Reading a nanobody interface with a Halomonas Lin0512 family protein

The target is a Lin0512 family protein from Halomonas, or possibly one domain of it: MAEKRLILAMGSGHAGLHEGYTQAARHAVHDALSHSSLALFQSLKLDERQARTEVTIGVQQPDSIDEQAIISEFATGEVSVTVRHGGLDVQETDGSPSRLVAAAAVAVFLTT

The starting binder is a nanobody (VHH) of 121 residues: EVQLVESGGGLVQAGGSLRLSCAASGRTLSTFAVGWFRQAPGKERTFVARIKARNDYTYYADSVKGRFTISRDNAKNTVYLQMNSLKPEDTAIYYCAAIGGRLLVDEYDYWGQGTQVTVSS

Co-folded model of the target and the binder:
Amino acid sequence: MAEKRLILAMGSGHAGLHEGYTQAARHAVHDALSHSSLALFQSLKLDERQARTEVTIGVQQPDSIDEQAIISEFATGEVSVTVRHGGLDVQETDGSPSRLVAAAAVAVFLTT
Amino acid sequence: EVQLVESGGGLVQAGGSLRLSCAASGRTLSTFAVGWFRQAPGKERTFVARIKARNDYTYYADSVKGRFTISRDNAKNTVYLQMNSLKPEDTAIYYCAAIGGRLLVDEYDYWGQGTQVTVSS
Repeated sequence: MAEKRLILAMGSGHAGLHEGYTQAARHAVHDALSHSSLALFQSLKLDERQARTEVTIGVQQPDSIDEQAIISEFATGEVSVTVRHGGLDVQETDGSPSRLVAAAAVAVFLTT
Repeated sequence: EVQLVESGGGLVQAGGSLRLSCAASGRTLSTFAVGWFRQAPGKERTFVARIKARNDYTYYADSVKGRFTISRDNAKNTVYLQMNSLKPEDTAIYYCAAIGGRLLVDEYDYWGQGTQVTVSS
């Protein structure tokens, strides 16, 4: 009946320049859920229940994100993605290639 | 437990079409995300297309977008890959795979044995 938020998780990810911001965002989503979601979702029998997931992605170039790719990282449930300006790209101290960085906030809701 | 069997592969000339089938037994595929992957000789296996569990949201690799269509027929417990405008670079063994009971797509739990697609010029 009513939705309950079960998880609010945050993560970060990075990728090389040739991999792009979408890959950094994929890593950030997986980082956010790597420790808390596995045990919880196994106990909640997600194959019998519906999930709704809200993903917020922060990157220096929001228009570069393939939102459908982010949605496709989720095996089940309705997923919405919002991309905002954020993150903080990194250069190496020796001047070598920089890394693209994404921040992710993931909120998961289950309906009864 | 799910068993997956691919079929529909074969030899086709460039520009032609094939439809691959991934038939499941044991459990229904409607609660699984199902993906197609392909592996060319000497290359790593790569993603082709995926259809999400419980709904028909689809996602495609850039190399096949607009040419391939993934679909699901729950009555036949089968997922299809319609491949149009085939090119020689589409030559590969095609595998279907399924994942269920998880929020993220990280590792597919079930894999078929693969079906060969060969596109001649």

The site centers on the target helix containing Q68 to E73 and the loop that follows, F74 to G77. The nanobody's CDR2 lies along this stretch, while CDR3 meets the loop and reaches target H30, L33, F41 and V108. Residues are numbered sequentially along each chain, not by an antibody scheme.

All structures here are computed, and each outcome is inferred from how a model rates the predicted interface, with nothing measured. Every step mutates the parent sequence, meaning the best design so far, and is compared with it.

What happens when the binder takes Y to H at position 59 together with L to F at position 104? Computed binding goes down sharply. In the parent sequence, Y59 in CDR2 hydrogen-bonds to target R26 and rests on Q68, A69 and S72, while L104 in CDR3 lies against target H30, L33 and F74. The mutant has no reliable predicted pose, so new contacts cannot be described and neither mutation can be singled out. Both are dropped.

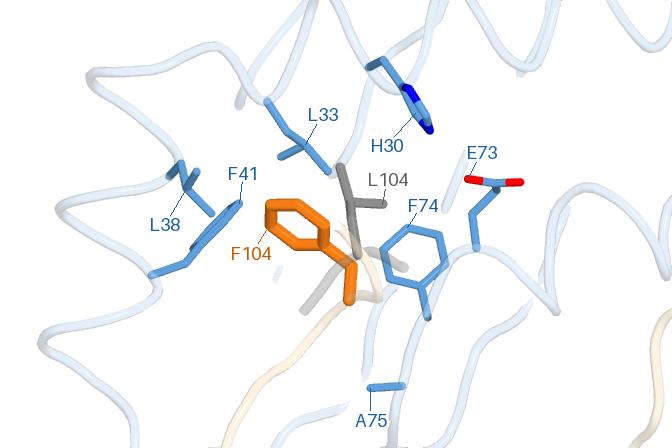
L to F at binder position 104 near target H30, L33 and F74, with the old side chain gray, the new one orange and target residues blue. Here and below, any dashes link polar atoms that lie close in one sampled model; the text follows the consensus of the predictions, so the two can differ.

How does V to I at position 105 fare? It scores about level with the parent sequence, which stays. This CDR3 residue makes a backbone-to-backbone hydrogen bond with target E73 and leans on E73 and A75. Isoleucine keeps these and adds target F74, and binder L104 gains E73, but the extra contact brings no clear benefit.

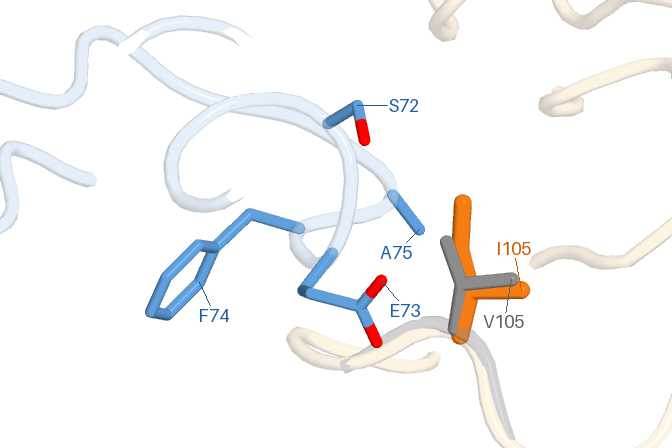
V to I at binder position 105, with target E73, F74 and A75.

What does K to R at position 52 do? It is expected to enhance affinity. The CDR2 lysine lies against target I71 and F74 and hydrogen-bonds to the backbone of G77. Arginine keeps these, touches T76, and also bonds to the backbone of F74 and T76. Its broad guanidinium group probably suits a loop that offers several backbone oxygens close together. Elsewhere, binder T31 meets target R49 and the G101 backbone bonds to target E48, while binder L103 loses target F41. R52 is carried forward.

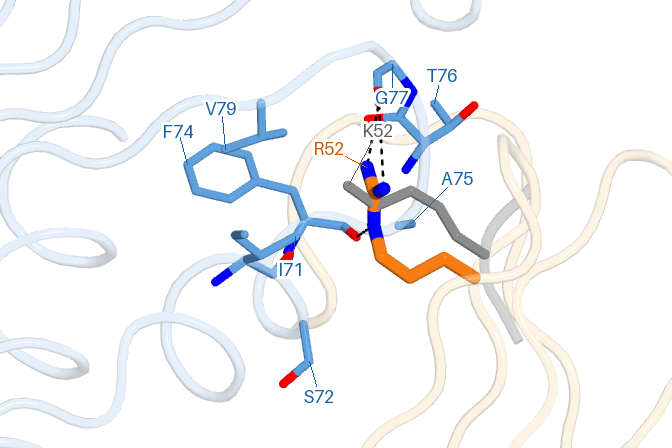
K to R at binder position 52, with target I71, F74, T76 and G77.

What follows from L to N at position 104? The mutation is computed to be highly unfavorable and is discarded. Leucine covers target H30, L33 and F74, whereas the asparagine variant cannot be placed on the target with confidence. A polar amide is probably a poor match for this largely hydrophobic patch.

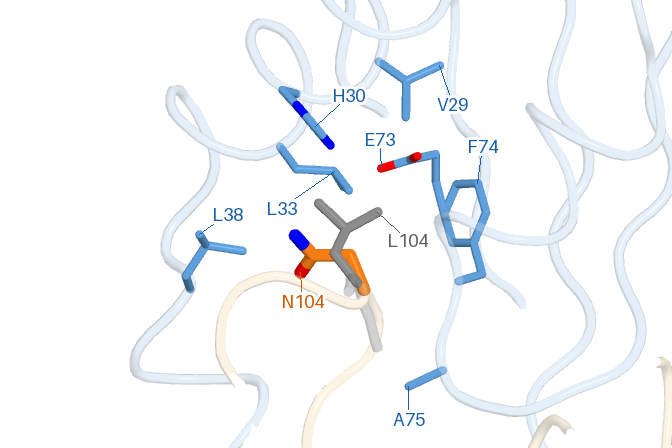
L to N at binder position 104, with target H30, L33 and F74.

What about V to I at position 105, now that R52 is present? Computed binding is essentially unchanged, and valine stays. Isoleucine again preserves the backbone bond to target E73 and extends the contact from E73 and A75 to F74. A backbone bond is available to either residue, which may explain the indifference.

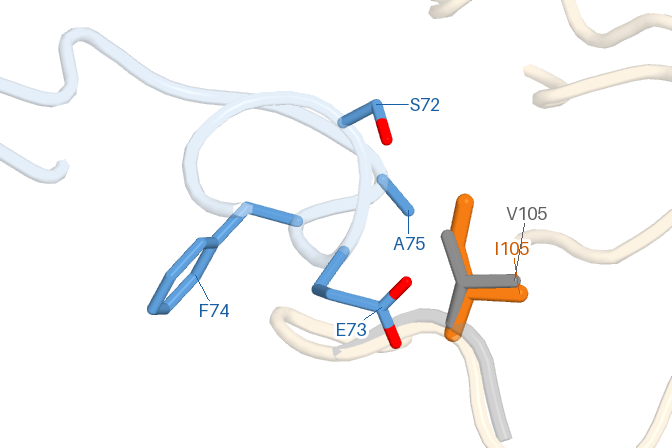
V to I at binder position 105, beside target S72 through A75.

How does the binder respond to R to F at position 52? The variant is expected to be a weaker binder, so arginine remains. Phenylalanine rests on target S72, F74 and A75, but its ring cannot replace arginine's hydrogen bonds to the F74, T76 and G77 backbone. Binder A53 also loses its backbone bond with target A75, although the backbone of binder R102 gains one to target E48. Hydrophobic contact seems a poor substitute for hydrogen bond donors here.

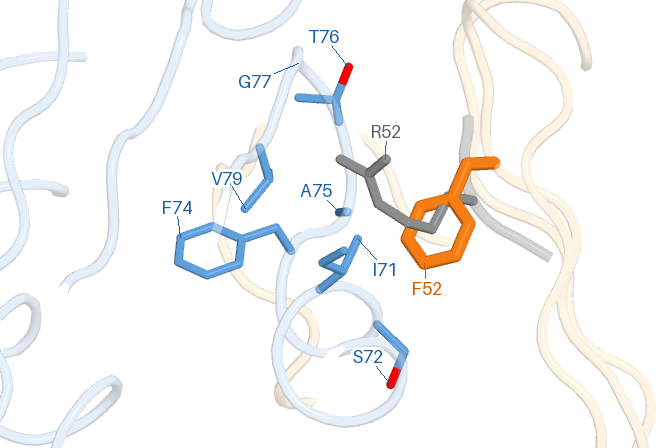
R to F at binder position 52, with target S72, F74, A75, T76 and G77.

What is the effect of R to G at position 102? It scores far below the parent sequence and is not kept. This CDR3 arginine only grazes target E48, A75 and T76. Glycine bonds to E48 through its backbone, while binder G101 loses its own bond to E48 and binder Y59 loses target Q68. These shifts hardly explain so large a drop. One possibility is that a second consecutive glycine leaves CDR3 too flexible.

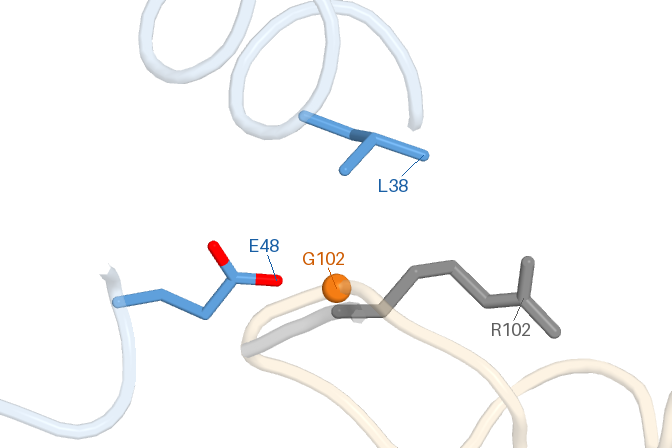
R to G at binder position 102, with target L38 and E48.

What comes of pairing A to N at position 53 with L to D at position 103? The pair is expected to reduce affinity greatly, and the parent sequence stands. Binder A53 and L103 both make backbone hydrogen bonds with target A75, and L103 also sits against target F74 and V108. No dependable pose emerges for the mutant. Burying a charge among hydrophobic residues would be costly, but the part played by N53 cannot be separated out.

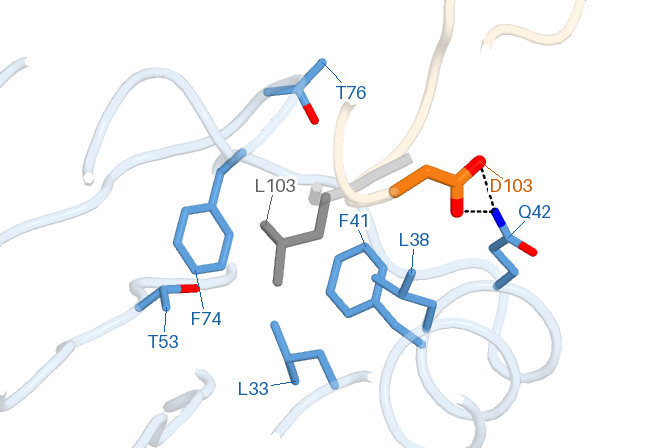
L to D at binder position 103, with target L33, F41, T53 and F74.

Where does R to Y at position 54 lead? Computed binding goes up. The CDR2 arginine hydrogen-bonds to the backbone of target R49, whereas tyrosine lies along target T76, G77 and E78. The backbone of binder A53 also gains a bond to T76. A flat ring plausibly fits well over this stretch, where glycine leaves the main chain exposed. Y54 joins the parent sequence.

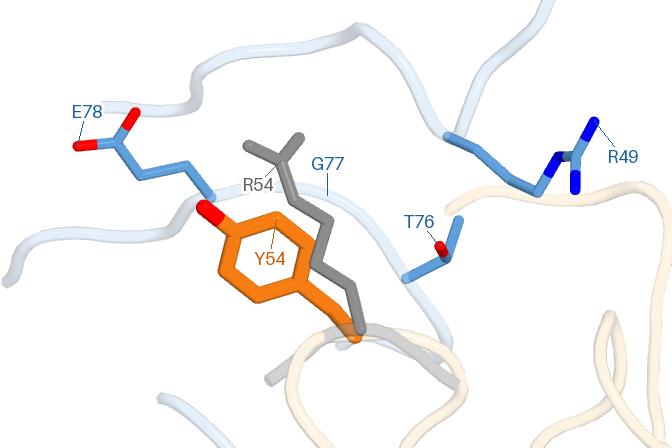
R to Y at binder position 54, with target R49, T76, G77 and E78.

And V to I at position 105, with both R52 and Y54 in place? The mutation is computed to be neutral and is not adopted. Valine now reaches target F74 as well as E73 and A75, so isoleucine has the same partners and the same backbone bond. Binder L104 picks up target E73, to no evident effect.

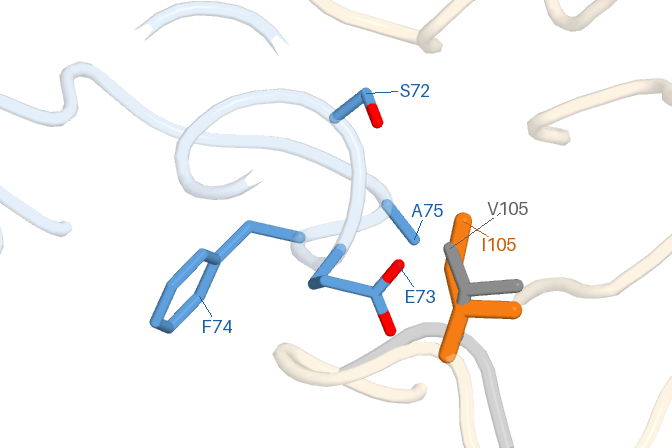
V to I at binder position 105, shown with target S72, E73, F74 and A75.

What does L to S at position 104 bring? This variant is expected to be a much weaker binder, and leucine is retained. Of target H30, L33 and F74, serine reaches only L33. Other contacts go too: binder R52 no longer rests against target F74, binder A53 loses its bond to T76, and binder Y59 loses one it has by now formed with target D66. As with asparagine, a small polar residue appears unable to cover the patch.

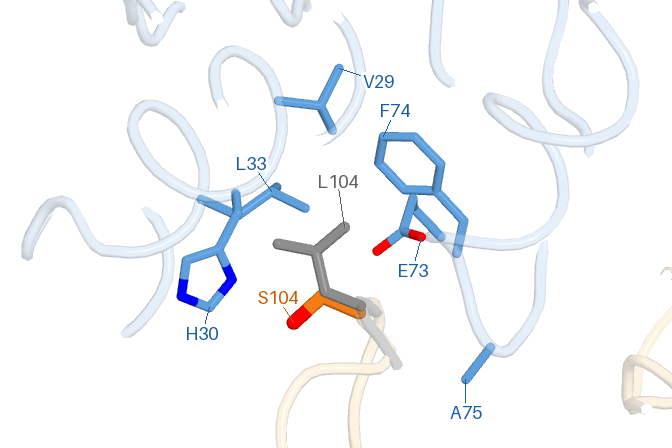
L to S at binder position 104, with target V29, H30, L33 and F74.

How do Y to L at position 57 and R to G at position 102 perform together? They score below the parent sequence, and neither is kept. In CDR2, leucine preserves tyrosine's contacts with target Q68 and I71 and adds S72. Position 102 bonds to target E48 through its backbone either way. Binder A53 and I99 gain contact with target T76 and A75, respectively, but the same R52, A53 and Y59 interactions vanish as in the previous step. Since G102 alone is unfavorable on an earlier parent sequence, leucine's own effect remains unclear.

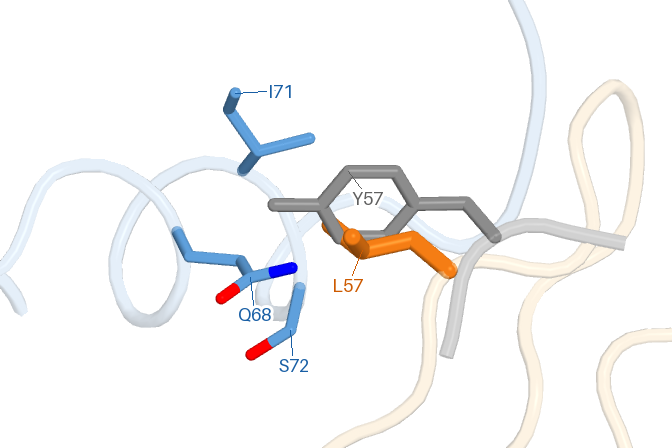
Y to L at binder position 57, with target Q68, I71 and S72.

What results from Y to Q at position 54 plus D to T at position 106? Computed binding goes down, so both are set aside. Glutamine trades the ring's contact along target T76 to E78 for contact with R49 and hydrogen bonds to T76 and the R49 backbone. Position 106 in CDR3 just brushes target H30 in either form. Those same R52, A53 and Y59 interactions are lost again. Removal of the ring is the likelier cause, though this step does not isolate it.

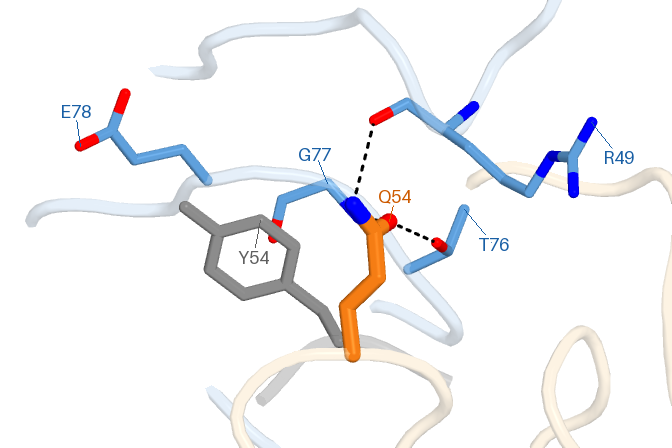
Y to Q at binder position 54, with target R49, T76, G77 and E78.

What happens with L to Y at position 103? The mutation is computed to be strongly unfavorable and goes no further. Tyrosine keeps leucine's contacts with target F74 and V108 and the backbone bond with A75. It also reaches target L33, F41 and T53, hydrogen-bonding to the last. However, binder R52 loses its bond to the target I71 backbone and stops resting against F74, and binder G101 loses its bond to target E48. The larger ring may gain its contacts by pushing the rest of the interface out of position.

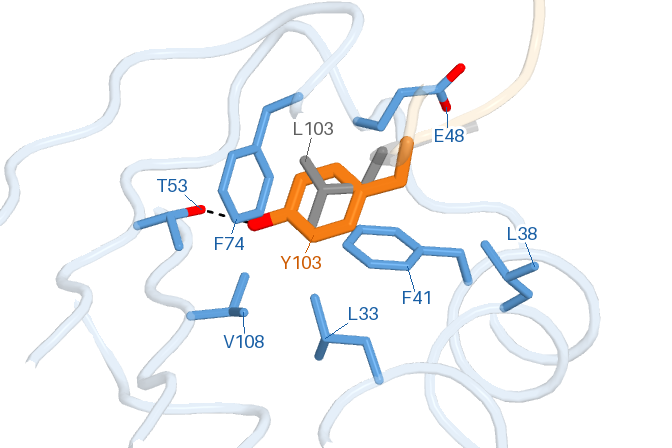
L to Y at binder position 103, with target L33, F41, T53, F74 and V108.

How does Y to F at position 57 fare alongside V to I at position 105? The combination scores above the parent sequence, and both mutations are carried forward. Phenylalanine keeps target Q68 and I71 and adds S72. Isoleucine keeps valine's contacts, and binder L104 gains target E73. Because I105 alone is neutral on this same parent sequence, F57 probably supplies the gain, though the two could cooperate. A ring without a hydroxyl may sit more comfortably against the target helix.

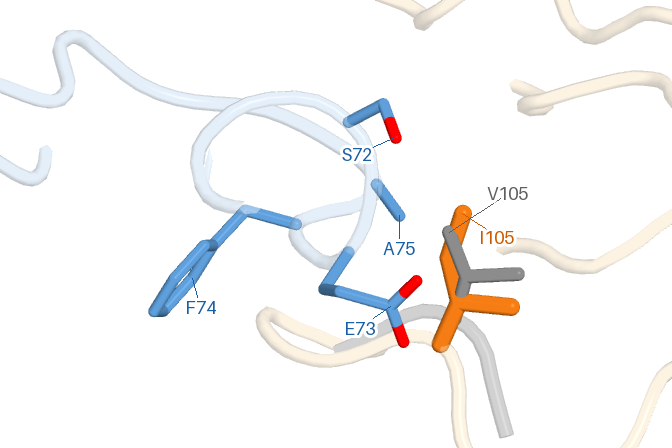
V to I at binder position 105, next to target E73, F74 and A75.

What about R to N at position 52 with A to V at position 53? Together they are expected to reduce affinity, and the parent sequence is kept. Arginine bonds to the backbone of target I71, F74, T76 and G77, while the shorter asparagine bonds only to F74 and touches A75. Valine holds the backbone bond with target A75 and touches R49 and T76, but loses the bond to T76. Binder Y54 and Y59 also stop resting on target T76 and D66, respectively. The thinner hydrogen bond network is a plausible cause, but either mutation could contribute.

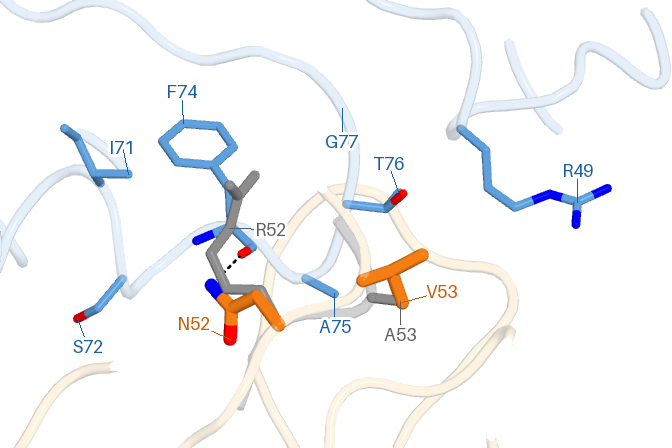
R to N at binder position 52 and A to V at position 53, with target R49, I71 and F74 through G77.

What does Y to S at position 59 do? Computed binding falls steeply, and tyrosine stays. It hydrogen-bonds to target D66 and spans D66, Q68, A69 and S72, whereas serine scarcely reaches S72. Binder F57 loses target S72 as well. Serine has a hydroxyl too, but evidently lacks the length to deliver it and the ring to cover the helix.

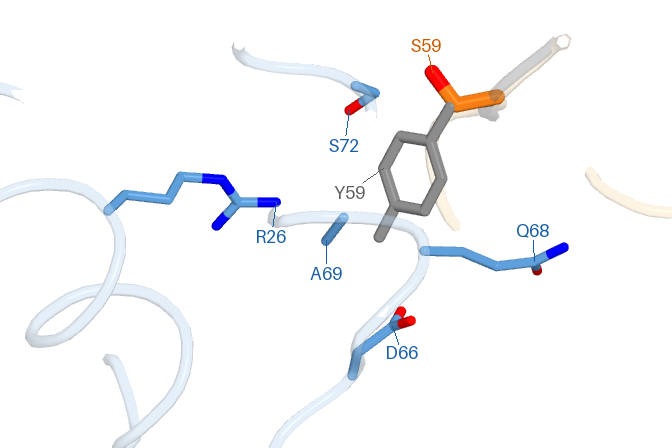
Y to S at binder position 59, with target D66, Q68, A69 and S72.

What is the effect of D to N at position 106? It scores about the same as the parent sequence, so aspartate remains. Aspartate makes only glancing contact with target H30, and asparagine with H30 and L38. The negative charge seems to matter little at this edge of the interface.

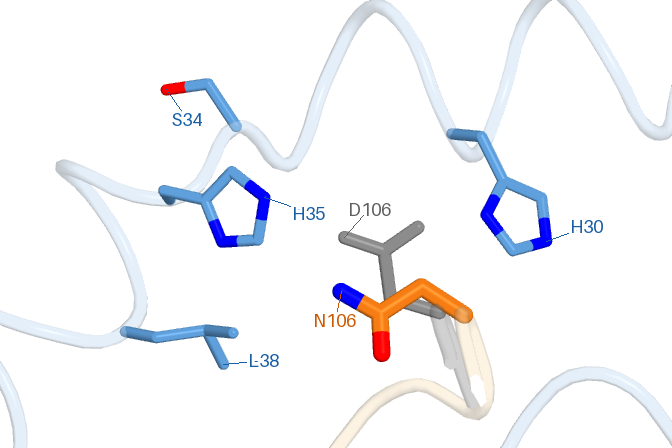
D to N at binder position 106, with target H30 and L38.

The best design overall carries K to R at position 52, R to Y at position 54, Y to F at position 57 and V to I at position 105. It scores far above the starting binder, and its interface is predicted with confidence.

Its sequence is: EVQLVESGGGLVQAGGSLRLSCAASGRTLSTFAVGWFRQAPGKERTFVARIRAYNDFTYYADSVKGRFTISRDNAKNTVYLQMNSLKPEDTAIYYCAAIGGRLLIDEYDYWGQGTQVTVSS

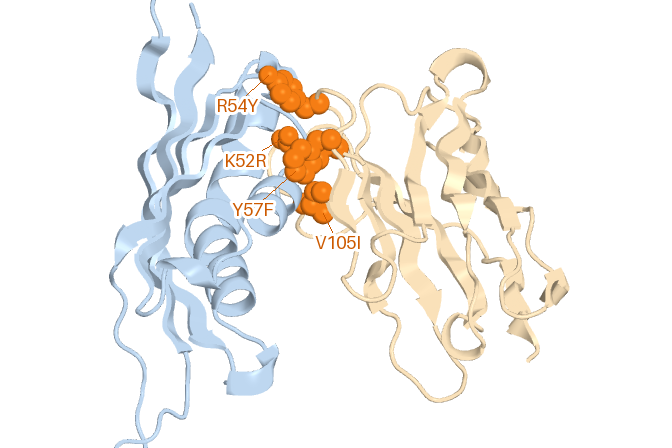
The whole final complex, with the target pale blue, the binder pale orange and the side chains that differ from the start as orange spheres.

What does this target want from a binder? The predictions favor a close hold on the target's F74 to G77 loop and the helix before it. In CDR2, that means a long hydrogen bond donor, arginine, at position 52, and aromatic rings at 54, 57 and 59: tyrosine over target T76 to E78, probably phenylalanine against I71, and tyrosine reaching D66. Binder R50, never varied, adds hydrogen bonds to target S72 and a salt bridge with E73.

In CDR3, the predictions favor leucines at 103 and 104, medium-sized hydrophobic residues that both meet target F74. The backbones of binder 53 and 103 bond to target A75, and that of 105 to E73. Position 105 accepts valine or isoleucine, and 106 accepts aspartate or asparagine. The modelled results argue against small polar residues at 104, tyrosine at 103, glycine at 102, phenylalanine at 52 and serine at 59, and they suggest that added contacts are worth little when they disturb the hold on the target loop.